# Redesigning a minibinder for MraZ, edit by edit

The target is the transcriptional regulator MraZ from a Chloroflexota bacterium.

Target sequence: MFGTVRAKLDSNGRLAMPLKHLQEFNSDSGTGTGHGILVISEDGCIEVFSKGKFGAESQRNFPNIEGSRDGEVRERRRGLLGNAYGVDIDERGRFSIPIKYREYANLSSGSVILSACGDYIEIWAPARCPKILLDFLPDERSR

Starting binder, a 63-residue minibinder: SMIEAVLKDPKEFEKLSKEEAFELIRAAVKNPKVSKKDIMYLFDLYYRNFGRGGYQELIRRLN

Predicted structure:
Amino acid sequence: MFGTVRAKLDSNGRLAMPLKHLQEFNSDSGTGTGHGILVISEDGCIEVFSKGKFGAESQRNFPNIEGSRDGEVRERRRGLLGNAYGVDIDERGRFSIPIKYREYANLSSGSVILSACGDYIEIWAPARCPKILLDFLPDERSR
Amino acid sequence: SMIEAVLKDPKEFEKLSKEEAFELIRAAVKNPKVSKKDIMYLFDLYYRNFGRGGYQELIRRLN
Repeated sequence: MFGTVRAKLDSNGRLAMPLKHLQEFNSDSGTGTGHGILVISEDGCIEVFSKGKFGAESQRNFPNIEGSRDGEVRERRRGLLGNAYGVDIDERGRFSIPIKYREYANLSSGSVILSACGDYIEIWAPARCPKILLDFLPDERSR
Repeated sequence: SMIEAVLKDPKEFEKLSKEEAFELIRAAVKNPKVSKKDIMYLFDLYYRNFGRGGYQELIRRLN
């Protein structure tokens, strides 16, 4: 997967990925709903993986859980920084981002940036998106 | 050029050290003759060779 596009986050926290990427998230060959795993990035974006790609990534190097002896604090940090949140992706590529994830990534209804590379998609608030990725938006016109 | 060689055969990218791969990609980004589609393909190759953490570091360094 690769490419950068603008997308619209609606007031209910729903977002559509580009249809060209949807087949990477299908649970079975070409039928029905797909599945995604949302992960919080320490860079301040949301990462979206297929179930299989998330399994490989999480087993290799799960993000550090900063050392608190309090099990409740460890669990919350794991839930915010390292734990997966599964989402259903409909046939139009739409899925819902939970409020906790939207708050972390500073996502508001309106324009967001989707940047795909390798095995996952990054969802950026426009103000947080690395400038180098913005250069790949397809609507770059020469006048 | 090395950029053209890598685009024709991704095995040439696997021969590069992490720093050589970074310098190649930085040169490609600065070169107006290298298409954005080819740059994004180089980003994917970097991801495949150095993982998610390597890719995120690449983007930070290029930004």

Every structure and every binding effect described here was computed, not measured in a laboratory.

## K36Y, Y55I and Q56E

The first mutant changed three binder residues: K36Y in helix 4, and Y55I and Q56E in helix 5. Computed binding went down sharply, and the edits were dropped. In the starting design, K36 hydrogen-bonded to the backbone of the target's D135 and lay against F136, Y55 packed on C117, and Q56 hydrogen-bonded to E47. The model did not settle on a dependable pose for the mutant, so its new contacts can't be read. One likely problem is Q56E, which put a negative charge beside the target's own negative E47.

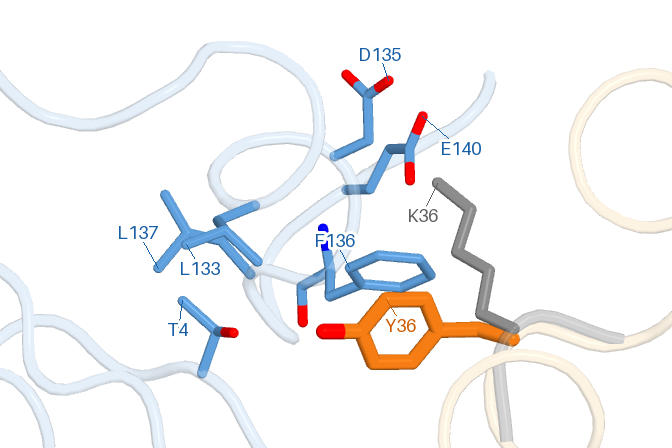
Close-up of K36Y laid onto the earlier design's pose, with the old side chain in gray, the new one in orange and target residues including D135 and F136 in blue. Dashes in these pictures mark polar contacts in a single prediction; some don't hold up in repeat predictions, and the text doesn't count them.

## Y47E, R52M and L62E

Starting again from the original binder, this mutant carried Y47E in helix 4 with R52M and L62E in helix 5. Computed binding fell steeply, and the working design stayed as it was. Y47 had packed on the target's G118, D119 and Y120 and hydrogen-bonded to D119. R52 had formed salt bridges with E47 and E57 while packing on F49, E57 and Y120. L62 had only grazed I132. Again no reliable pose emerged. Charge offers a plausible reason: the mutant lost a positive residue facing two target acids and gained a negative one near D119.

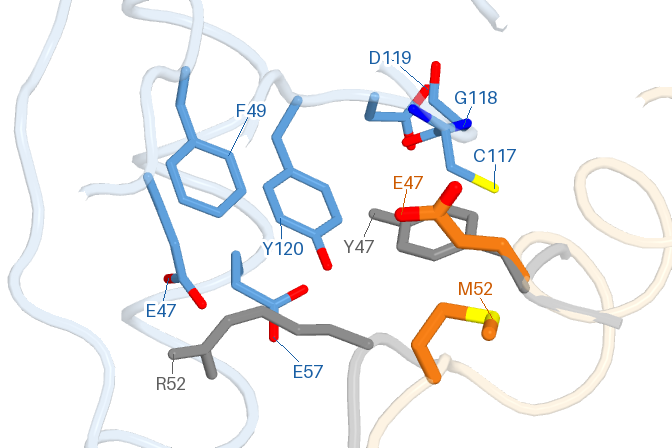
Close-up of R52M and Y47E laid onto the earlier design's pose, near the target's E47, E57, D119 and Y120.

## V29I and K36A

The next mutant paired V29I in helix 3 with K36A in helix 4. Computed binding went down, so neither edit was kept. I29 still packed on the target's I132, as V29 had. A36 still touched F136, but the hydrogen bond to the backbone of D135 was gone. Alanine's side chain has no polar group to make such a bond, which may account for some of the loss, though the two edits were not tested apart.

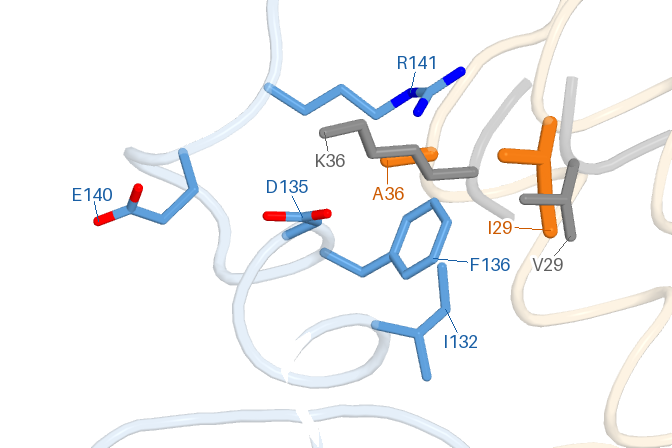
Close-up of K36A and V29I, with the target's I132, D135 and F136.

## K36R, D44N and I59L

Here K36R and D44N in helix 4 were combined with I59L in helix 5. The mutant's computed binding was lower than the working design's, and the starting sequence remained the base. R36 kept the hydrogen bond to the backbone of D135 and added one to the backbone of E140, but no longer packed on F136. D44 had made marginal contact with C117 and G118; N44 made equally marginal contact with F2. I59 had packed on P130, I132 and L133, whereas L59 kept only L133. The shrunken greasy contact at position 59 may have contributed.

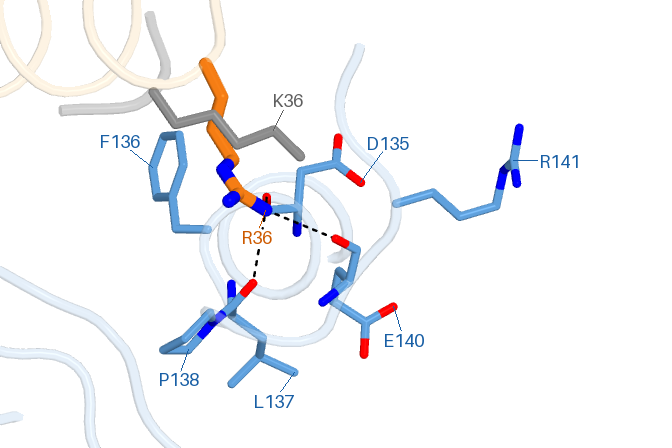
Close-up of K36R near the target's D135, F136 and E140.

## K11A, M40Q and Q56K

This mutant brought together K11A in helix 2, M40Q in helix 4 and Q56K in helix 5. Computed binding went up, and all three edits were carried forward into a new working design. Position 11 had no steady contact with the target before or after. M40 had packed on F2 and F136; Q40 packed on G3 and F136 and hydrogen-bonded to T4, through both its side chain and its backbone. Q56 had a hydrogen bond to E47, while K56 formed salt bridges with D43 and E47 and a hydrogen bond to S41. Y41 now packed on F2, while I59 lost L133 and R60 lost its salt bridge with D43. A positive charge facing two acids is a sensible reason for some of the gain, but the trial doesn't divide the credit.

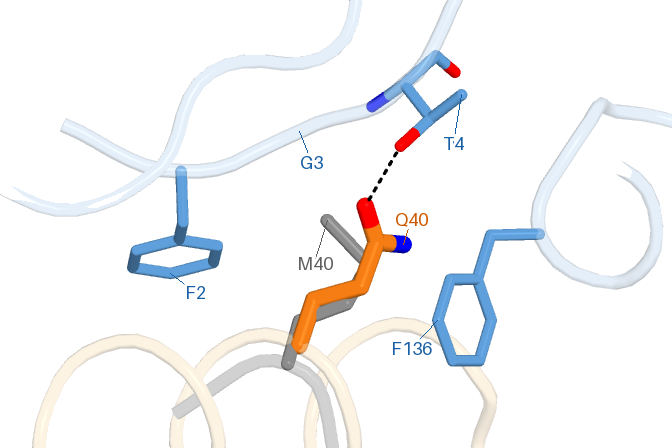
Close-up of M40Q beside the target's F2, G3, T4 and F136.

## Y41F and Y47A

Two helix 4 tyrosines changed next, as Y41F and Y47A. Computed binding dropped below that of the new working design, which was left unchanged. F41 kept its packing on the target's F2. Y47 had packed on C117, G118, D119 and Y120 and hydrogen-bonded to D119; A47 touched only C117. Elsewhere, K56 gained a salt bridge with E122 and packing on D43, while R52 lost its contact with F49. The likeliest reason for the drop is the loss of tyrosine's large aromatic surface and its hydroxyl at position 47.

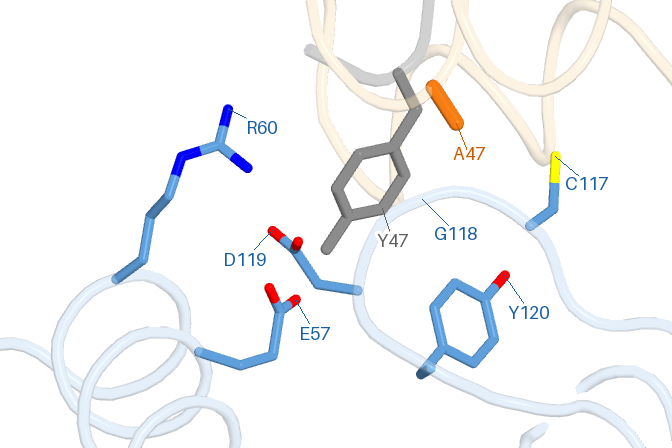
Close-up of Y47A near the target's C117, G118, D119 and Y120.

## K36R, F43Y and D44N

Three helix 4 edits, K36R, F43Y and D44N, made up the next mutant. It came out with weaker computed binding and was set aside. R36 hydrogen-bonded to the backbones of D135 and L137 and packed on F136 and R143. F43 had packed on both I132 and F136, but Y43 kept only F136. N44 retained the hydrogen bond to the backbone of G118 that D44 had made, yet lost its packing on F2. Both of Q40's hydrogen bonds to T4 disappeared, as did V29's contact with I132, while K56 gained a salt bridge with E122 and I59 regained L133. The broader loss of contacts fits the result, but no single edit can be blamed.

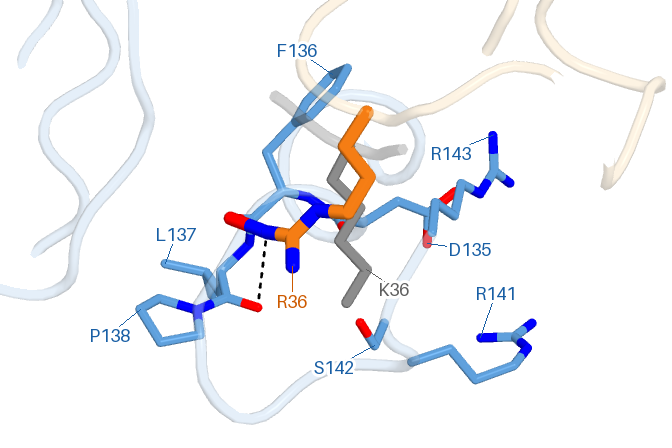
Close-up of K36R near the target's D135, F136, L137 and R143.

## K36Y, Q40N and Y47R

Another helix 4 trio followed: K36Y, Q40N and Y47R. Computed binding collapsed, so the working design stood. K36 had been bonded to the backbone of D135, Q40 to T4, and Y47 to D119, with aromatic packing on Y120 as well. The mutant gave no trustworthy pose, so the fate of these contacts is unknown. Shortening Q40 to asparagine may have cost it reach to T4, but with three positions changed at once that remains a guess.

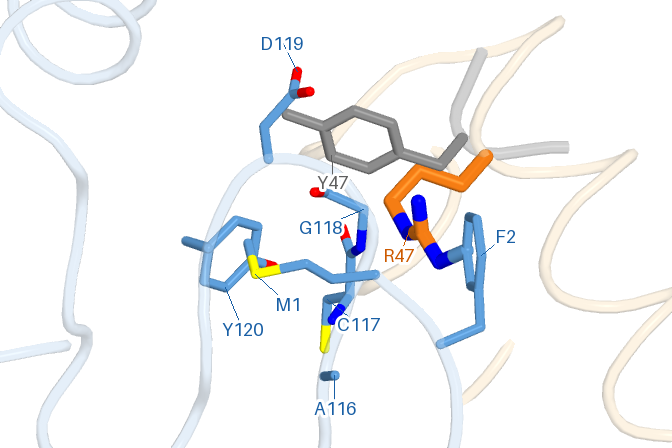
Close-up of Y47R near the target's C117, G118, D119 and Y120.

## D9N, Q40L and D44E

This mutant joined D9N, in a loop, to Q40L and D44E in helix 4. Computed binding went down by a wide margin, and the edits were discarded. Position 9 had no steady contact with the target in either version. L40 held on to F136 but lost G3 and both hydrogen bonds to T4. E44 still packed on F2 but no longer bonded to the backbone of G118. Y41 lost F2, Y47 lost C117 and Y55 lost Y120, while I59 gained L133. Leucine's side chain cannot hydrogen-bond, which probably explains part of the loss at T4.

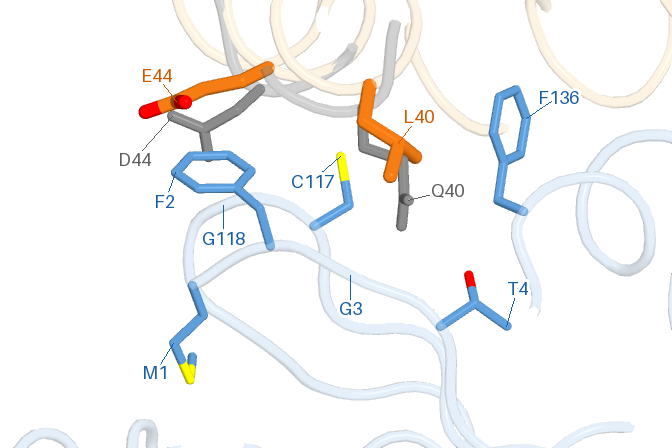
Close-up of Q40L and D44E around the target's F2, T4, G118 and F136.

## Y55D, K56E and N63G

At the other end of the interface, Y55D and K56E in helix 5 were tried with N63G at the chain's last residue. Computed binding fell far below that of the working design, which was retained. Y55 had packed on C117 and Y120. K56 had bridged D43 and E47 and hydrogen-bonded to S41. N63 had packed on P130 and hydrogen-bonded to the backbones of K131 and I132. The prediction offered no dependable pose to compare. Replacing K56's positive charge with a negative one opposite D43 and E47 is a likely source of repulsion.

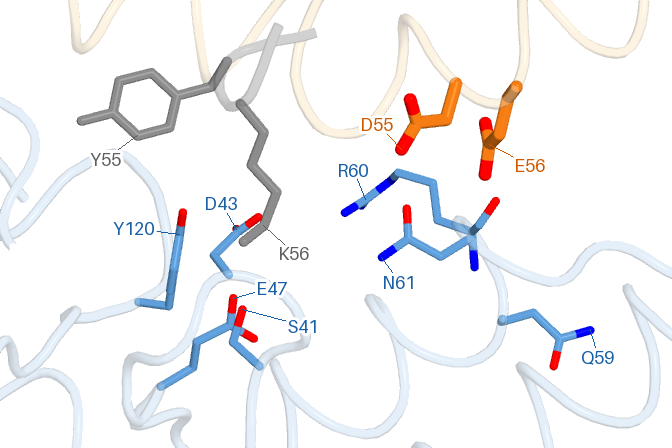
Close-up of K56E and Y55D laid onto the earlier design's pose, near the target's S41, D43, E47 and Y120.

## I39L, Q40E and D44S

Helix 4 was edited at three places, with I39L, Q40E and D44S. Computed binding declined, and the working design did not change. L39 packed on F136 just as I39 had. E40 kept F136 but lost G3 and both hydrogen bonds to T4, while S44 kept F2 but lost the backbone of G118. Y47 and Y55 gained contact with F2 and I59 with L133; in exchange, Y41 lost F2 and Y55 lost Y120. The missing hydrogen bonds are a reasonable explanation, shared between positions 40 and 44.

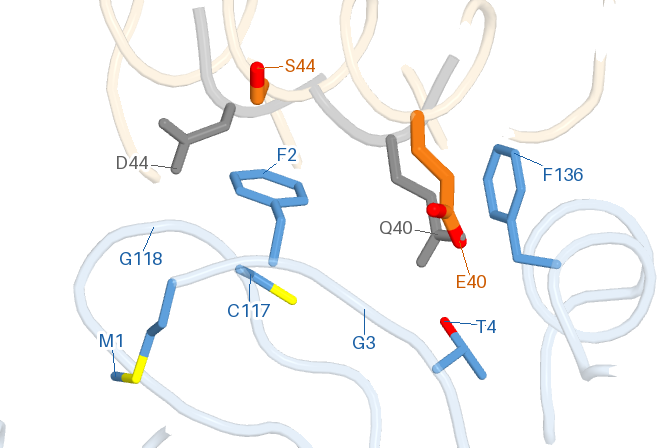
Close-up of Q40E and D44S around the target's F2, T4, G118 and F136.

## R48I, K56R and I59Y

The next set was R48I in helix 4 with K56R and I59Y in helix 5. Despite several new contacts, computed binding went down heavily, and none of the edits survived. R48 had merely brushed M1, and I48 had no steady contact. R56 kept the hydrogen bond to S41 and the salt bridges with D43 and E47, adding one with E42. Y59 hydrogen-bonded to E122 and packed on E122, W124, P130 and L133, but lost I132. R60 also bridged D43. Against that, K36 lost F136 and Q40 lost its bonds to T4. Tyrosine's bulk at position 59 may have disturbed the fit, though the contacts alone do not explain so large a fall.

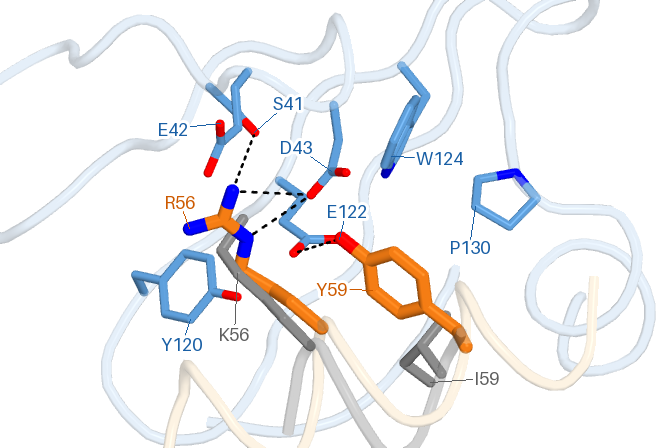
Close-up of K56R and I59Y near the target's D43, E122, W124 and P130.

## K36V and F43Y

This mutant held two helix 4 edits, K36V and F43Y. Its computed binding was down, and the earlier residues were restored. V36 packed on F136 and R141 but lost the hydrogen bond to the backbone of D135, as expected for a side chain with no polar group. Y43 hydrogen-bonded to the backbone of I132 and packed on L133, giving up its packing on I132 and F136. Q40 lost T4 and its packing on F136, bonding to that residue's backbone instead. V29 gained F136 and I59 gained L133.

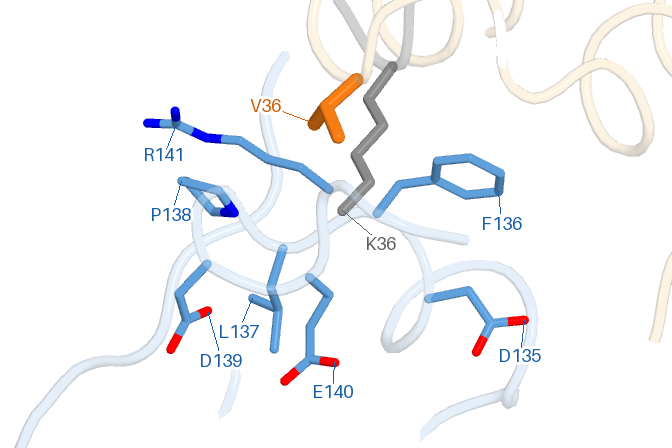
Close-up of K36V near the target's D135, F136 and R141.

## K37Y and I59V

K37Y in helix 4 was tried together with I59V in helix 5. Computed binding rose, and both edits joined the working design. K37 had barely reached the target's F2, whereas Y37 packed on it. I59 had packed on P130 and I132; V59 packed on P130 and L133. An aromatic ring is a natural partner for phenylalanine, so Y37 probably helped, but the share owed to each edit is unknown.

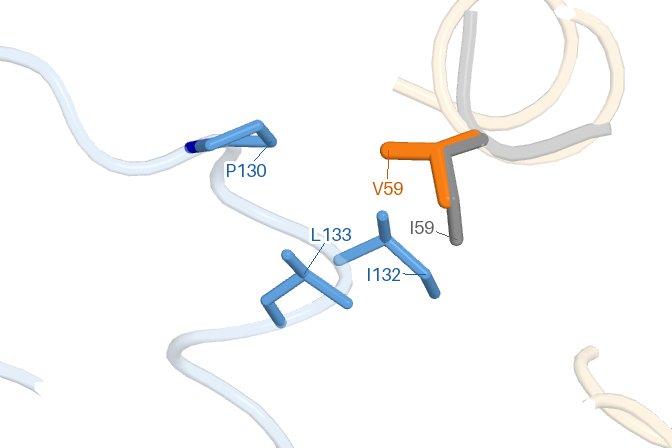
Close-up of I59V beside the target's P130, I132 and L133.

## D44W and N63F

With Y37 and V59 now in place, the next mutant carried D44W in helix 4 and N63F at the end of the chain. Computed binding plunged, and the working design was kept. W44 lost D44's packing on F2 and its hydrogen bond to the backbone of G118, leaving only a glancing touch on G118. F63 still packed on P130 but lost its hydrogen bonds to the backbones of K131 and I132. K36 lost F136, and Q40 lost T4. Both new side chains were bulky and lacked the polar groups they replaced or used them poorly, a likely but unseparated cause.

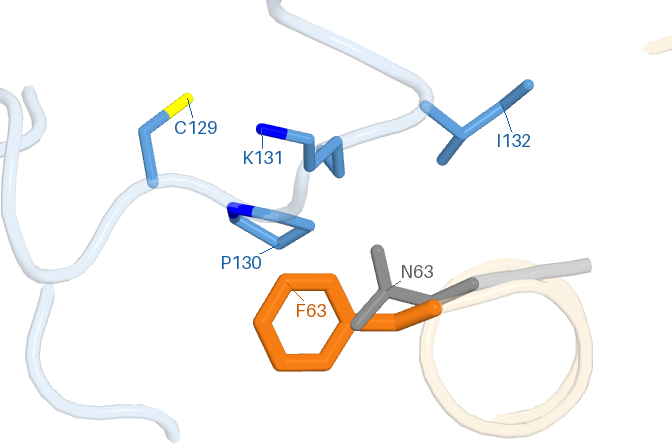
Close-up of N63F near the target's P130, K131 and I132.

## Q40L and D44E

Q40L and D44E came back as a pair, now without D9N and on the newer working design. Computed binding again went down sharply, and the pair was rejected. L40 kept F136 but lost F2 and the hydrogen bonds to T4. E44 kept F2 but lost the backbone of G118. K36 lost both D135 and F136, and Y37 lost F2, while Y47 gained it. Since E44 kept its negative charge, charge alone cannot be what matters there; the added length may be what cost the bond to G118.

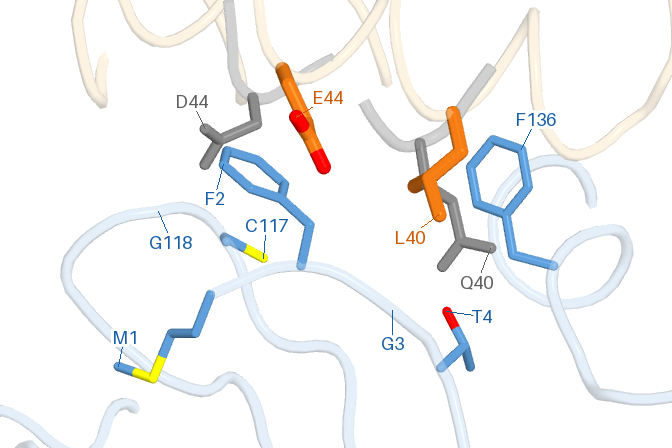
Close-up of Q40L and D44E around the target's F2, T4, G118 and F136.

## F43P, R52Y and N63D

Three separate regions changed here: F43P in helix 4, R52Y in helix 5 and N63D at the chain's end. Computed binding went down, and the edits were left out. P43 kept F136 but lost I132. Y52 packed on E47, F49, E57 and Y120 and hydrogen-bonded to E47, but, being neutral, could not replace R52's salt bridges with E47 and E57. D63 kept P130 and the backbone of K131, losing that of I132. K36 lost its backbone bonds to D135 and L137, and Y37 lost F2, while L62 gained I132.

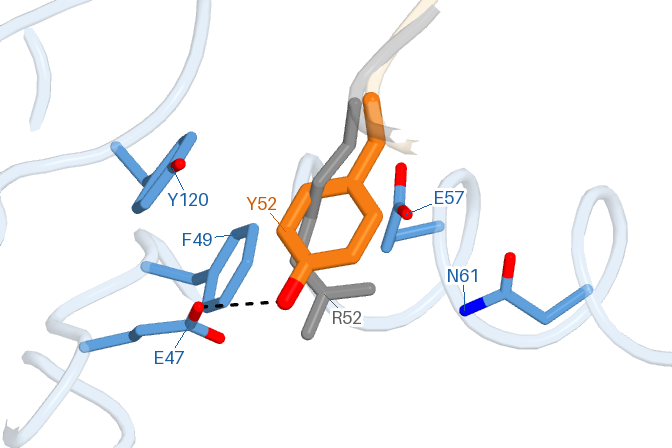
Close-up of R52Y near the target's E47, F49, E57 and Y120.

## V29I and Y41V

V29I returned, this time with Y41V in helix 4. The mutant had lower computed binding, and the working design held. I29 packed on I132 exactly as V29 had. V41 scarcely met F2, where Y41 had packed well; the smaller, non-aromatic side chain is a probable reason. Q40 lost its hydrogen bonds to T4, and D44 lost its bond to the backbone of G118.

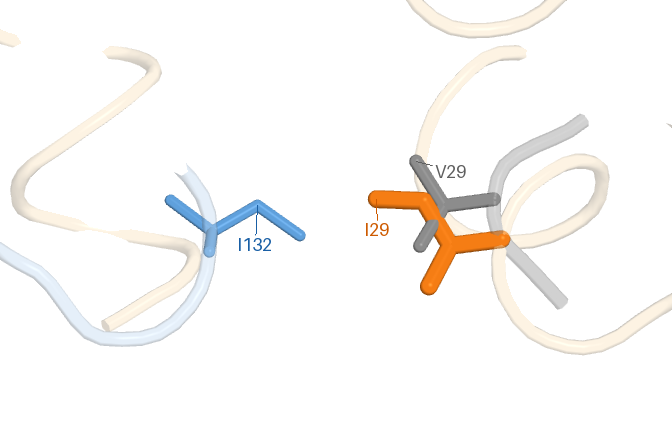
Close-up of V29I beside the target's I132.

## Y41N and K56M

The last mutant combined Y41N in helix 4 with K56M in helix 5. Computed binding dropped severely, and neither edit was adopted. N41 had only slight contact with F2. K56 had formed salt bridges with D43, E47 and E122 and a hydrogen bond to S41; M56 managed only faint contact with S41, D43, E47 and Y120. K36 lost the backbone of D135, and Q40 lost T4. Methionine carries no charge to answer the target's acids, which likely accounts for part of the fall.

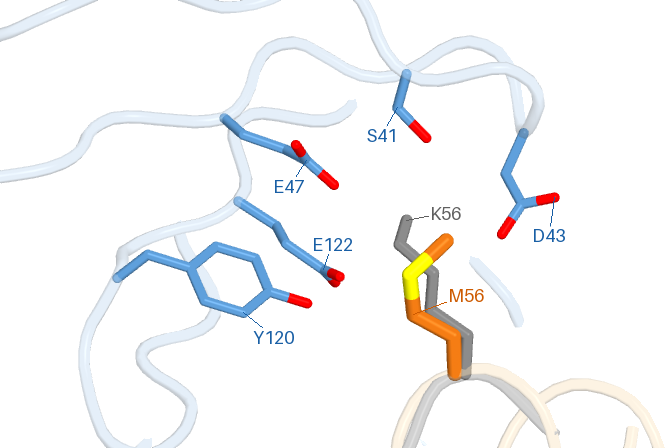
Close-up of K56M near the target's S41, D43, E47 and E122.

## The final design

The best design overall was the working design that carried K11A, K37Y, M40Q, Q56K and I59V. Its computed binding was far above the starting binder's, and its interface was predicted with confidence.

Final design: SMIEAVLKDPAEFEKLSKEEAFELIRAAVKNPKVSKYDIQYLFDLYYRNFGRGGYKELVRRLN

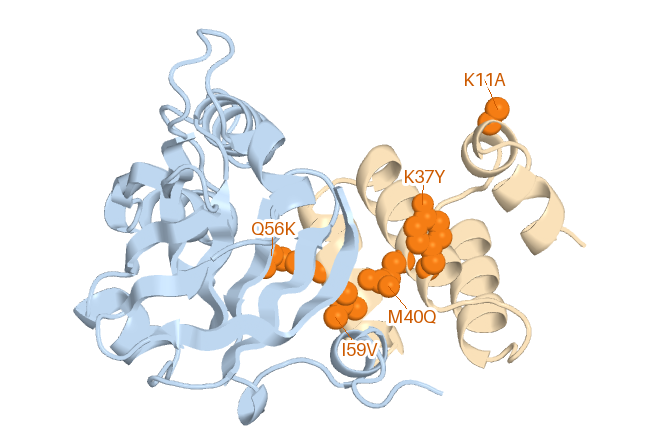
The whole final complex, with the target in pale blue, the binder in pale orange and the side chains that differ from the start as orange spheres.

## What this target wants from a binder

The predictions favor positive charge in helix 5, where the target presents D43, E47, E57 and E122. R52 and K56 fill that role. Mutants with a neutral residue at 52, or with glutamate or methionine at 56, all did worse, always alongside other edits. Charge is not sufficient, though: K56R kept its salt bridges in a mutant that still fared badly.

Helix 4 calls for a mixture. At position 40, glutamine that reaches both T4 and F136 is favored over leucine, glutamate or asparagine. At 44, aspartate touching F2 and the backbone of G118 outperformed every replacement tried, including the similar asparagine and glutamate. K36, bonded to the backbone of D135, was never improved on; even arginine, which kept that bond, appeared only in weaker mutants, for reasons the contacts don't show.

Aromatic side chains suit F2, F136 and the C117 to Y120 stretch. Y37, Y41, F43, Y47 and Y55 supply them, and charged or small replacements at 47 are best avoided. At the edge near P130 to L133, the predictions favor a compact, greasy V59 and a polar N63; tyrosine at 59 and glycine or phenylalanine at 63 came with large losses. V29 and I39 already fit, and close greasy swaps there brought no gain.

Most edits were tested in groups, so these are preferences to try one at a time, not settled rules.